# Antibody Fv variants against a Nitrososphaerota acylphosphatase

The target is an acylphosphatase from Nitrososphaerota, a small enzyme of a family that hydrolyzes acyl phosphates.

Target sequence: MTNQRVRLFVTGRVQGVFFRQSLKAKSIQNNVFGWVKNLPDGRVECVLEGTGDNVSKLVKWAHVGPANSIVENVEIHDEEFNNEFSKFDVLY

Starting Fv: VH: QVQLVQSGAEVKKPGASVKVSCKAFGYSFIHHDIHWVRQAPGQGLEWVGWITPSTGLTNYAQKFQGRVTMTRDTSISTAYMELSRLRSDDTAVYYCARTTQDTGALEIWGQGTMVTVSS VL: DIQMTQSPSSVSASVGDRVTIACRASESSSLYFNWYQQRPGKAPQLLIYAATNLQSGVPSRFSGSGSGTDFTLTINSLQPEDFATYYCQQPYKRVSTFGGGTKLEIK

The site spans a strand carrying R13, the loop from Q15 to F18 and a helix carrying R20, along with the stretches around P40 and N68. Binder residues are marked HC (heavy chain) or LC (light chain), and unmarked residues belong to the target. Numbering is sequential along each chain and follows no antibody scheme. All structures and binding outcomes here are computed predictions, not experimental measurements.

Each round makes one mutation in the working design, the best variant so far.

## Round 1: HC D102L

HC D102, in CDR-H3, forms a salt bridge with R20 and a backbone-to-backbone hydrogen bond with F18. With leucine in its place, predicted affinity falls, and the aspartate stays.

The variant cannot be placed reliably on the target, so its contacts are unknown. Losing the negative charge opposite R20 is a plausible cause.

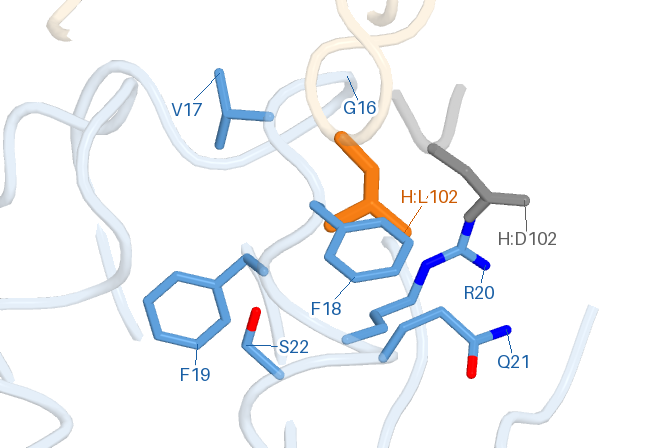
HC D102L overlaid on the earlier design's pose near F18, R20 and Q21, with the old side chain gray, the new one orange and target residues blue. In every panel, a dashed line is a polar contact in that particular model; only those that persist from model to model count as bonds in the text.

## Round 2: LC P91E

LC P91, in CDR-L3, hydrogen-bonds to N68 through its backbone. The glutamate variant is predicted to bind much more tightly and becomes the working design.

LC E91 keeps that bond, packs against N68 and forms a salt bridge with R13, which already pairs with HC D33. A second carboxylate on this arginine likely drives the gain. Contacts also shift elsewhere: HC D102 gains hydrogen bonds to Q21 and the V17 backbone, and LC Y32 gains one to that backbone, while HC H31 and HC Q101 lose some contact.

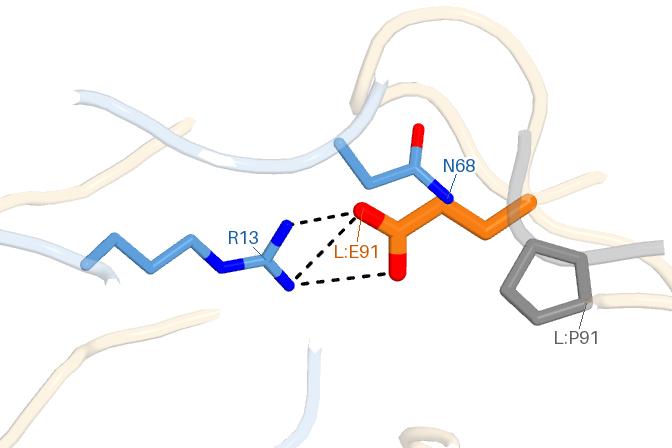
LC P91E with R13 and N68.

## Round 3: HC W50E

The indole of HC W50, in CDR-H2, lies against R13 and I70. Replacing it with glutamate makes predicted affinity fall sharply, so the mutation is dropped.

No dependable model of the complex emerges. Presumably a small charged group cannot replace the broad ring surface on which the arginine and isoleucine rest.

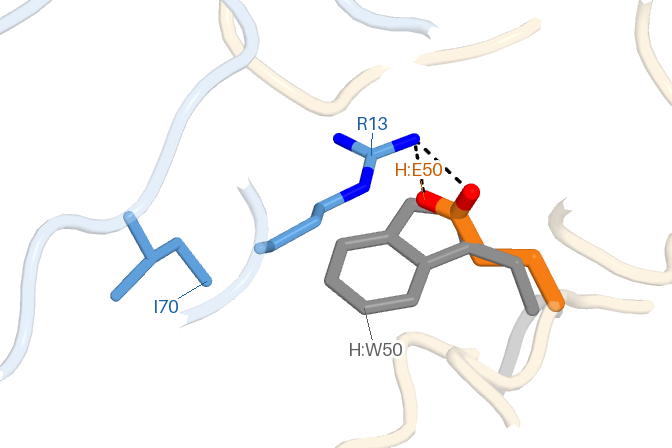
HC W50E with R13 and I70.

## Round 4: HC H31G

In CDR-H1, HC H31 hydrogen-bonds to Q15 and touches P40. Predicted affinity rises with glycine here, and the mutation is carried forward.

HC G31 only grazes Q15, so the contacts do not explain the gain. The loop may benefit from less bulk or more backbone freedom.

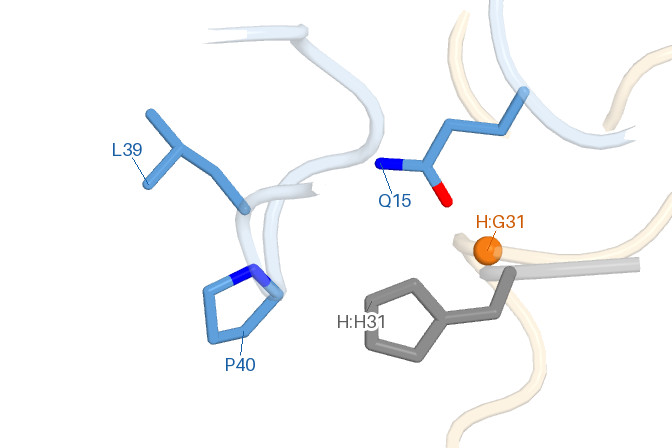
HC H31G beside Q15, L39 and P40.

## Round 5: HC Q101A

HC Q101, in CDR-H3, uses its backbone to hydrogen-bond with G16 and R20. Trimming it to alanine leaves predicted affinity about level, and the working design keeps glutamine.

HC A101 retains the G16 bond but not the one to R20. The glutamine side chain appears to contribute little.

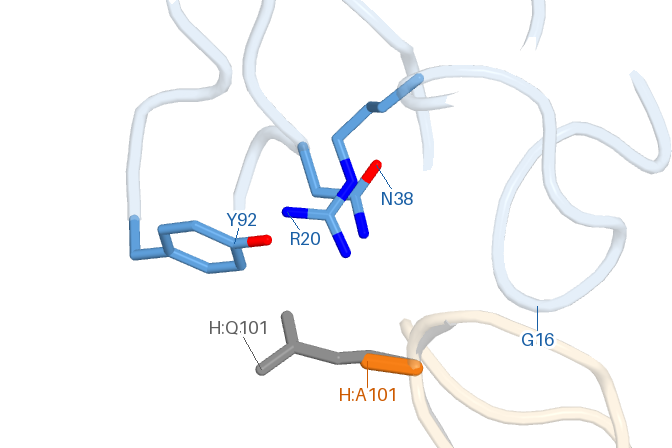
HC Q101A with G16, R20, N38 and Y92.

## Round 6: HC Q101E

The same HC Q101, with its backbone bonds to G16 and R20, now becomes glutamate, similar in shape but charged. Predicted binding is essentially unchanged, and the mutation is set aside.

HC E101 keeps the G16 bond, forms a salt bridge with R20 and packs against R20 and Y92. HC D102 also reaches Y92. These additions may count for little because HC D102 already offers R20 a countercharge.

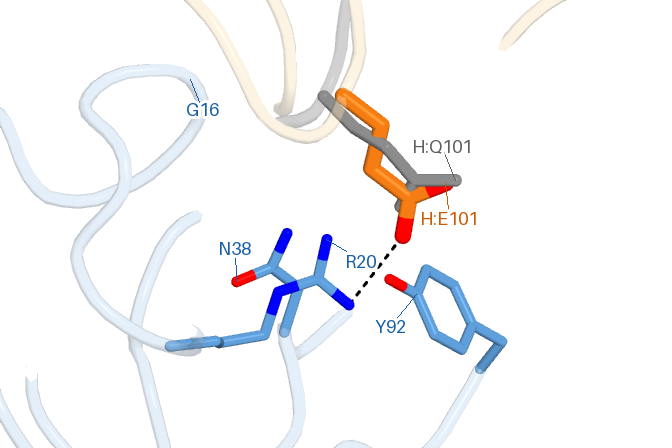
HC Q101E with G16, R20, N38 and Y92.

## Round 7: HC Q101D

Aspartate, the shorter acid, replaces HC Q101 next to G16 and R20. The variant is predicted to bind about as tightly as the working design, which stays as it is.

HC D101 forms a salt bridge with R20 and backbone hydrogen bonds to G16, R20 and N38. Every residue tried here preserves the G16 bond, suggesting that the main chain matters more than the side chain.

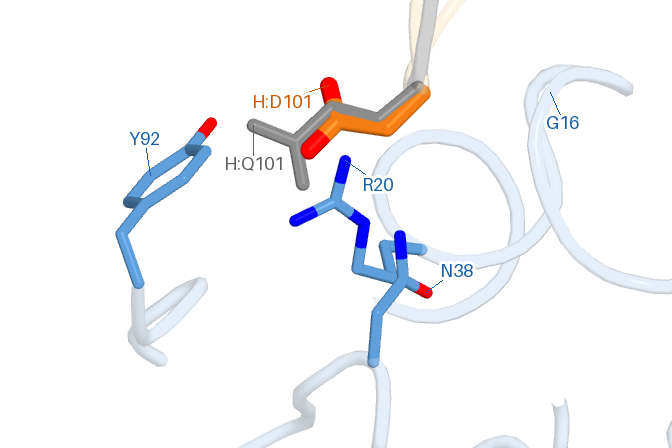
HC Q101D with G16, R20, N38 and Y92.

## Round 8: HC L57F

HC L57, in CDR-H2, rests on G12, I70 and E72. Phenylalanine makes no clear difference to predicted affinity and is not adopted.

The ring covers the same residues, while HC W50 loses touch with I70. This patch seems to accept either hydrophobic side chain without rewarding the extra size.

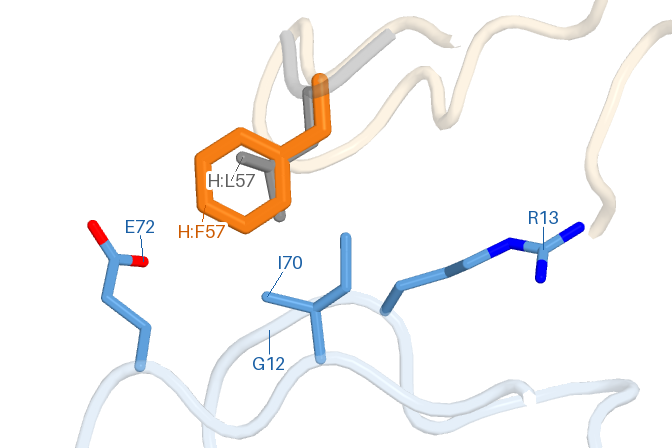
HC L57F against G12, R13, I70 and E72.

## Round 9: HC T52W

HC T52, a small CDR-H2 residue, sits against R13. With tryptophan there, the Fv is predicted to bind far more weakly, and threonine is retained.

HC W52 touches G12, R13, Q15 and G42 and hydrogen-bonds to the G12 backbone, and HC S28 gains a bond to the P40 backbone. However, HC T55 loses G12, and HC L57 loses both G12 and E72. The bulky ring probably makes its own contacts by pushing its neighbors off the target.

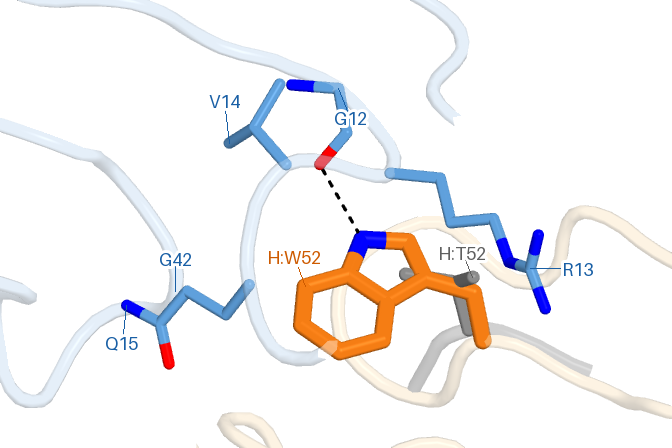
HC T52W among G12, R13, Q15 and G42.

## Round 10: HC I30L

HC I30, in CDR-H1, packs against D41. Its isomer leucine raises predicted affinity and joins the working design.

HC L30 still touches D41, while HC S28 gains a hydrogen bond to the P40 backbone and HC T55 reaches E72. Moving the side-chain branch away from the backbone may let the heavy-chain loops settle better.

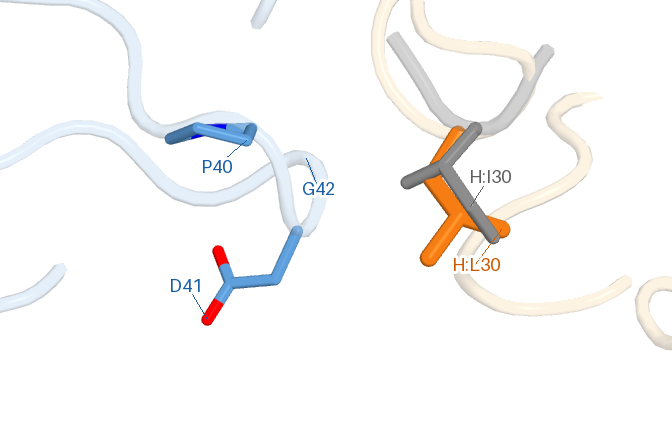
HC I30L beside P40, D41 and G42.

## Round 11: LC E91Y

LC E91 holds a salt bridge with R13 and contacts N68. On mutation to tyrosine, predicted affinity falls steeply, so glutamate remains.

LC Y91 keeps the N68 contacts but offers R13 only a neutral hydrogen bond. LC Y32 loses its hold on V17 and LC R94 its bond to A67, although LC Y92 now touches A67. The missing charge, perhaps compounded by the ring's bulk, is the likely cost.

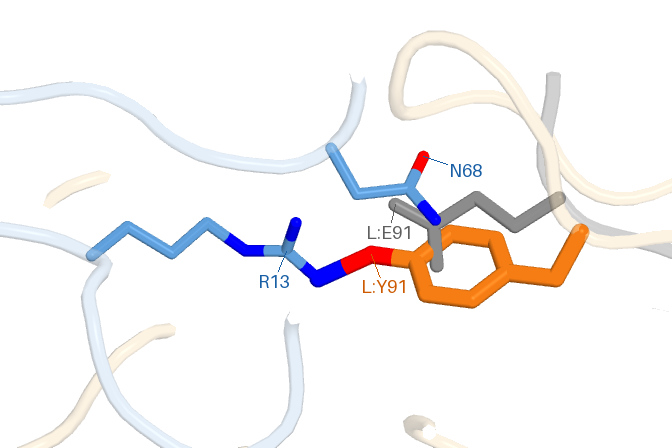
LC E91Y with R13 and N68.

## Round 12: HC W50E

HC W50 still lies on R13 and I70, and glutamate is tried again in a design that now includes HC G31 and HC L30. This variant is predicted to bind much more weakly and is discarded.

This time the contacts can be read. HC E50 packs against R13 and forms a salt bridge with it, but leaves I70, and HC T52 loses R13. Another acid apparently cannot make up for the aromatic packing when R13 already has HC D33 and LC E91 as partners.

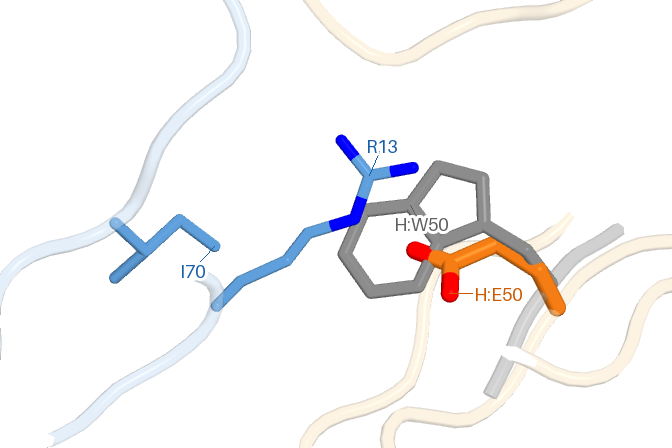
HC W50E with R13 and I70.

## Round 13: LC E91S

Serine, small and neutral, replaces LC E91, the partner of R13 and N68. Predicted affinity falls, and the working design is unchanged.

LC S91 keeps only the backbone bond to N68. Proline, tyrosine and serine all lack the salt bridge and all trail glutamate, which points to charge as the useful feature here.

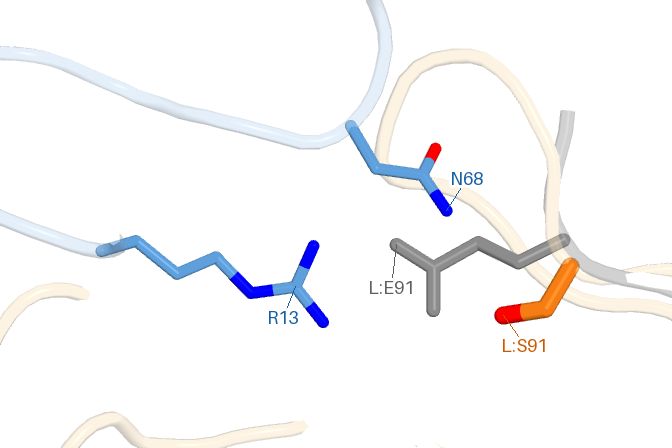
LC E91S with R13 and N68.

## Round 14: HC D102E

HC D102 pairs with R20, hydrogen-bonds to Q21 and makes main-chain bonds with V17 and F18. Lengthening it to glutamate leaves predicted affinity about where it is, so aspartate is kept.

HC E102 preserves the salt bridge and main-chain bonds, trading the Q21 bond for packing on F18. Taken with the leucine result, this suggests that charge matters more than exact length.

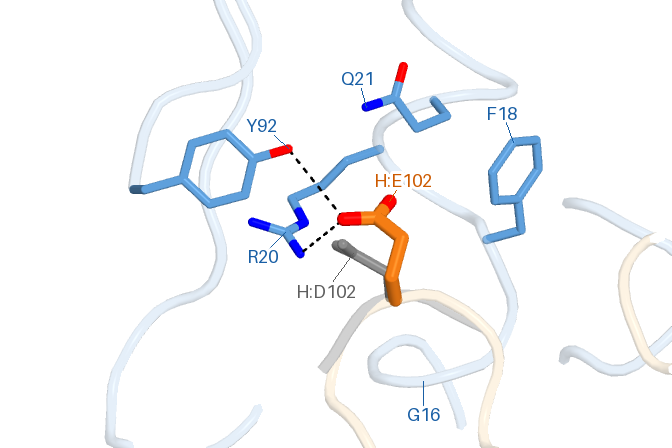
HC D102E near F18, R20 and Q21.

## Round 15: LC R94Y

LC R94, in CDR-L3, hydrogen-bonds to the backbones of A67 and S69, bonds to N68 through its own backbone, and lies along N68 and I70. Tyrosine brings a large fall in predicted affinity and is rejected.

LC Y94 keeps all of these except the A67 bond, and LC Y32 shifts from N68 to A67. Arginine may suit this loop because it can donate to several carbonyls at once, though such modest contact changes do not fully explain so large a loss.

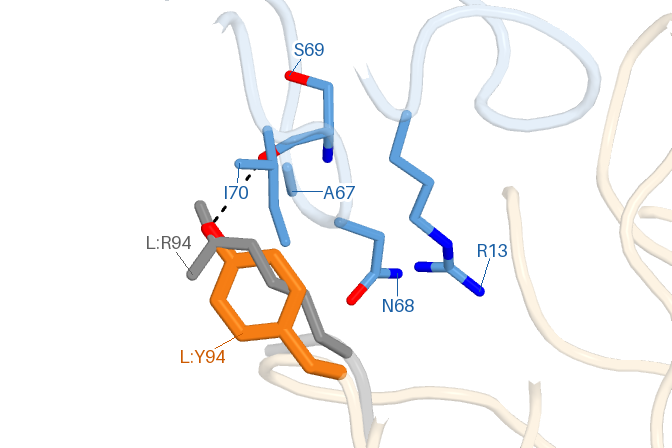
LC R94Y alongside A67, N68, S69 and I70.

## Round 16: LC L31K

LC L31, in CDR-L1, leans on F18. With lysine, predicted binding holds roughly steady, and the working design keeps leucine.

LC K31 also touches F18, probably through the aliphatic part of its side chain. Elsewhere, HC W50 loses its I70 contact at no evident cost.

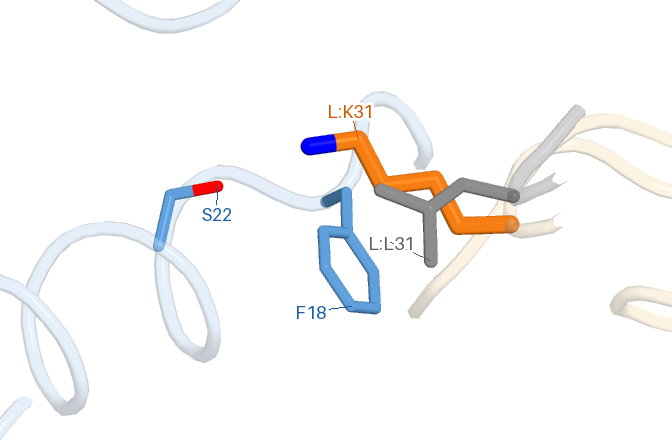
LC L31K with F18 and S22.

## The resulting design

The best design in the series is the working design from round 10, carrying LC P91E, HC H31G and HC I30L. It is predicted to bind much more tightly than the starting Fv, and its interface is modelled with confidence.

Final Fv: VH: QVQLVQSGAEVKKPGASVKVSCKAFGYSFLGHDIHWVRQAPGQGLEWVGWITPSTGLTNYAQKFQGRVTMTRDTSISTAYMELSRLRSDDTAVYYCARTTQDTGALEIWGQGTMVTVSS VL: DIQMTQSPSSVSASVGDRVTIACRASESSSLYFNWYQQRPGKAPQLLIYAATNLQSGVPSRFSGSGSGTDFTLTINSLQPEDFATYYCQQEYKRVSTFGGGTKLEIK

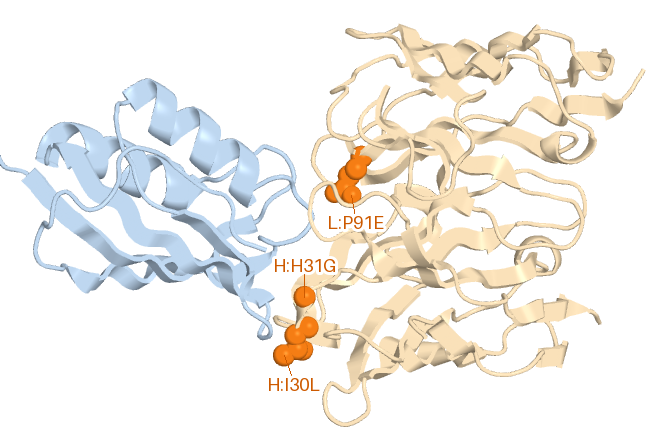
The whole final complex, with the target pale blue, the binder pale orange and the side chains that differ from the start as orange spheres.

## What this target wants from a binder

The predictions favor surrounding R13 with both charge and packing: acids at HC 33 and LC 91, tryptophan at HC 50 and a compact residue at HC 52. Along G16 to F18, they favor main-chain hydrogen bonds from CDR-H3, with aspartate or glutamate at HC 102 facing R20. Arginine at LC 94 suits the A67 to S69 loop, and CDR-H1 does better with leucine at HC 30 and glycine at HC 31.

HC 101, HC 57 and LC 31 tolerate the substitutions tried, without predicted gain. The predictions argue against neutral residues at LC 91, leucine at HC 102, an acid at HC 50, a bulky ring at HC 52 and tyrosine at LC 94. Added contacts are a poor guide on their own, especially when they come at the expense of neighboring packing.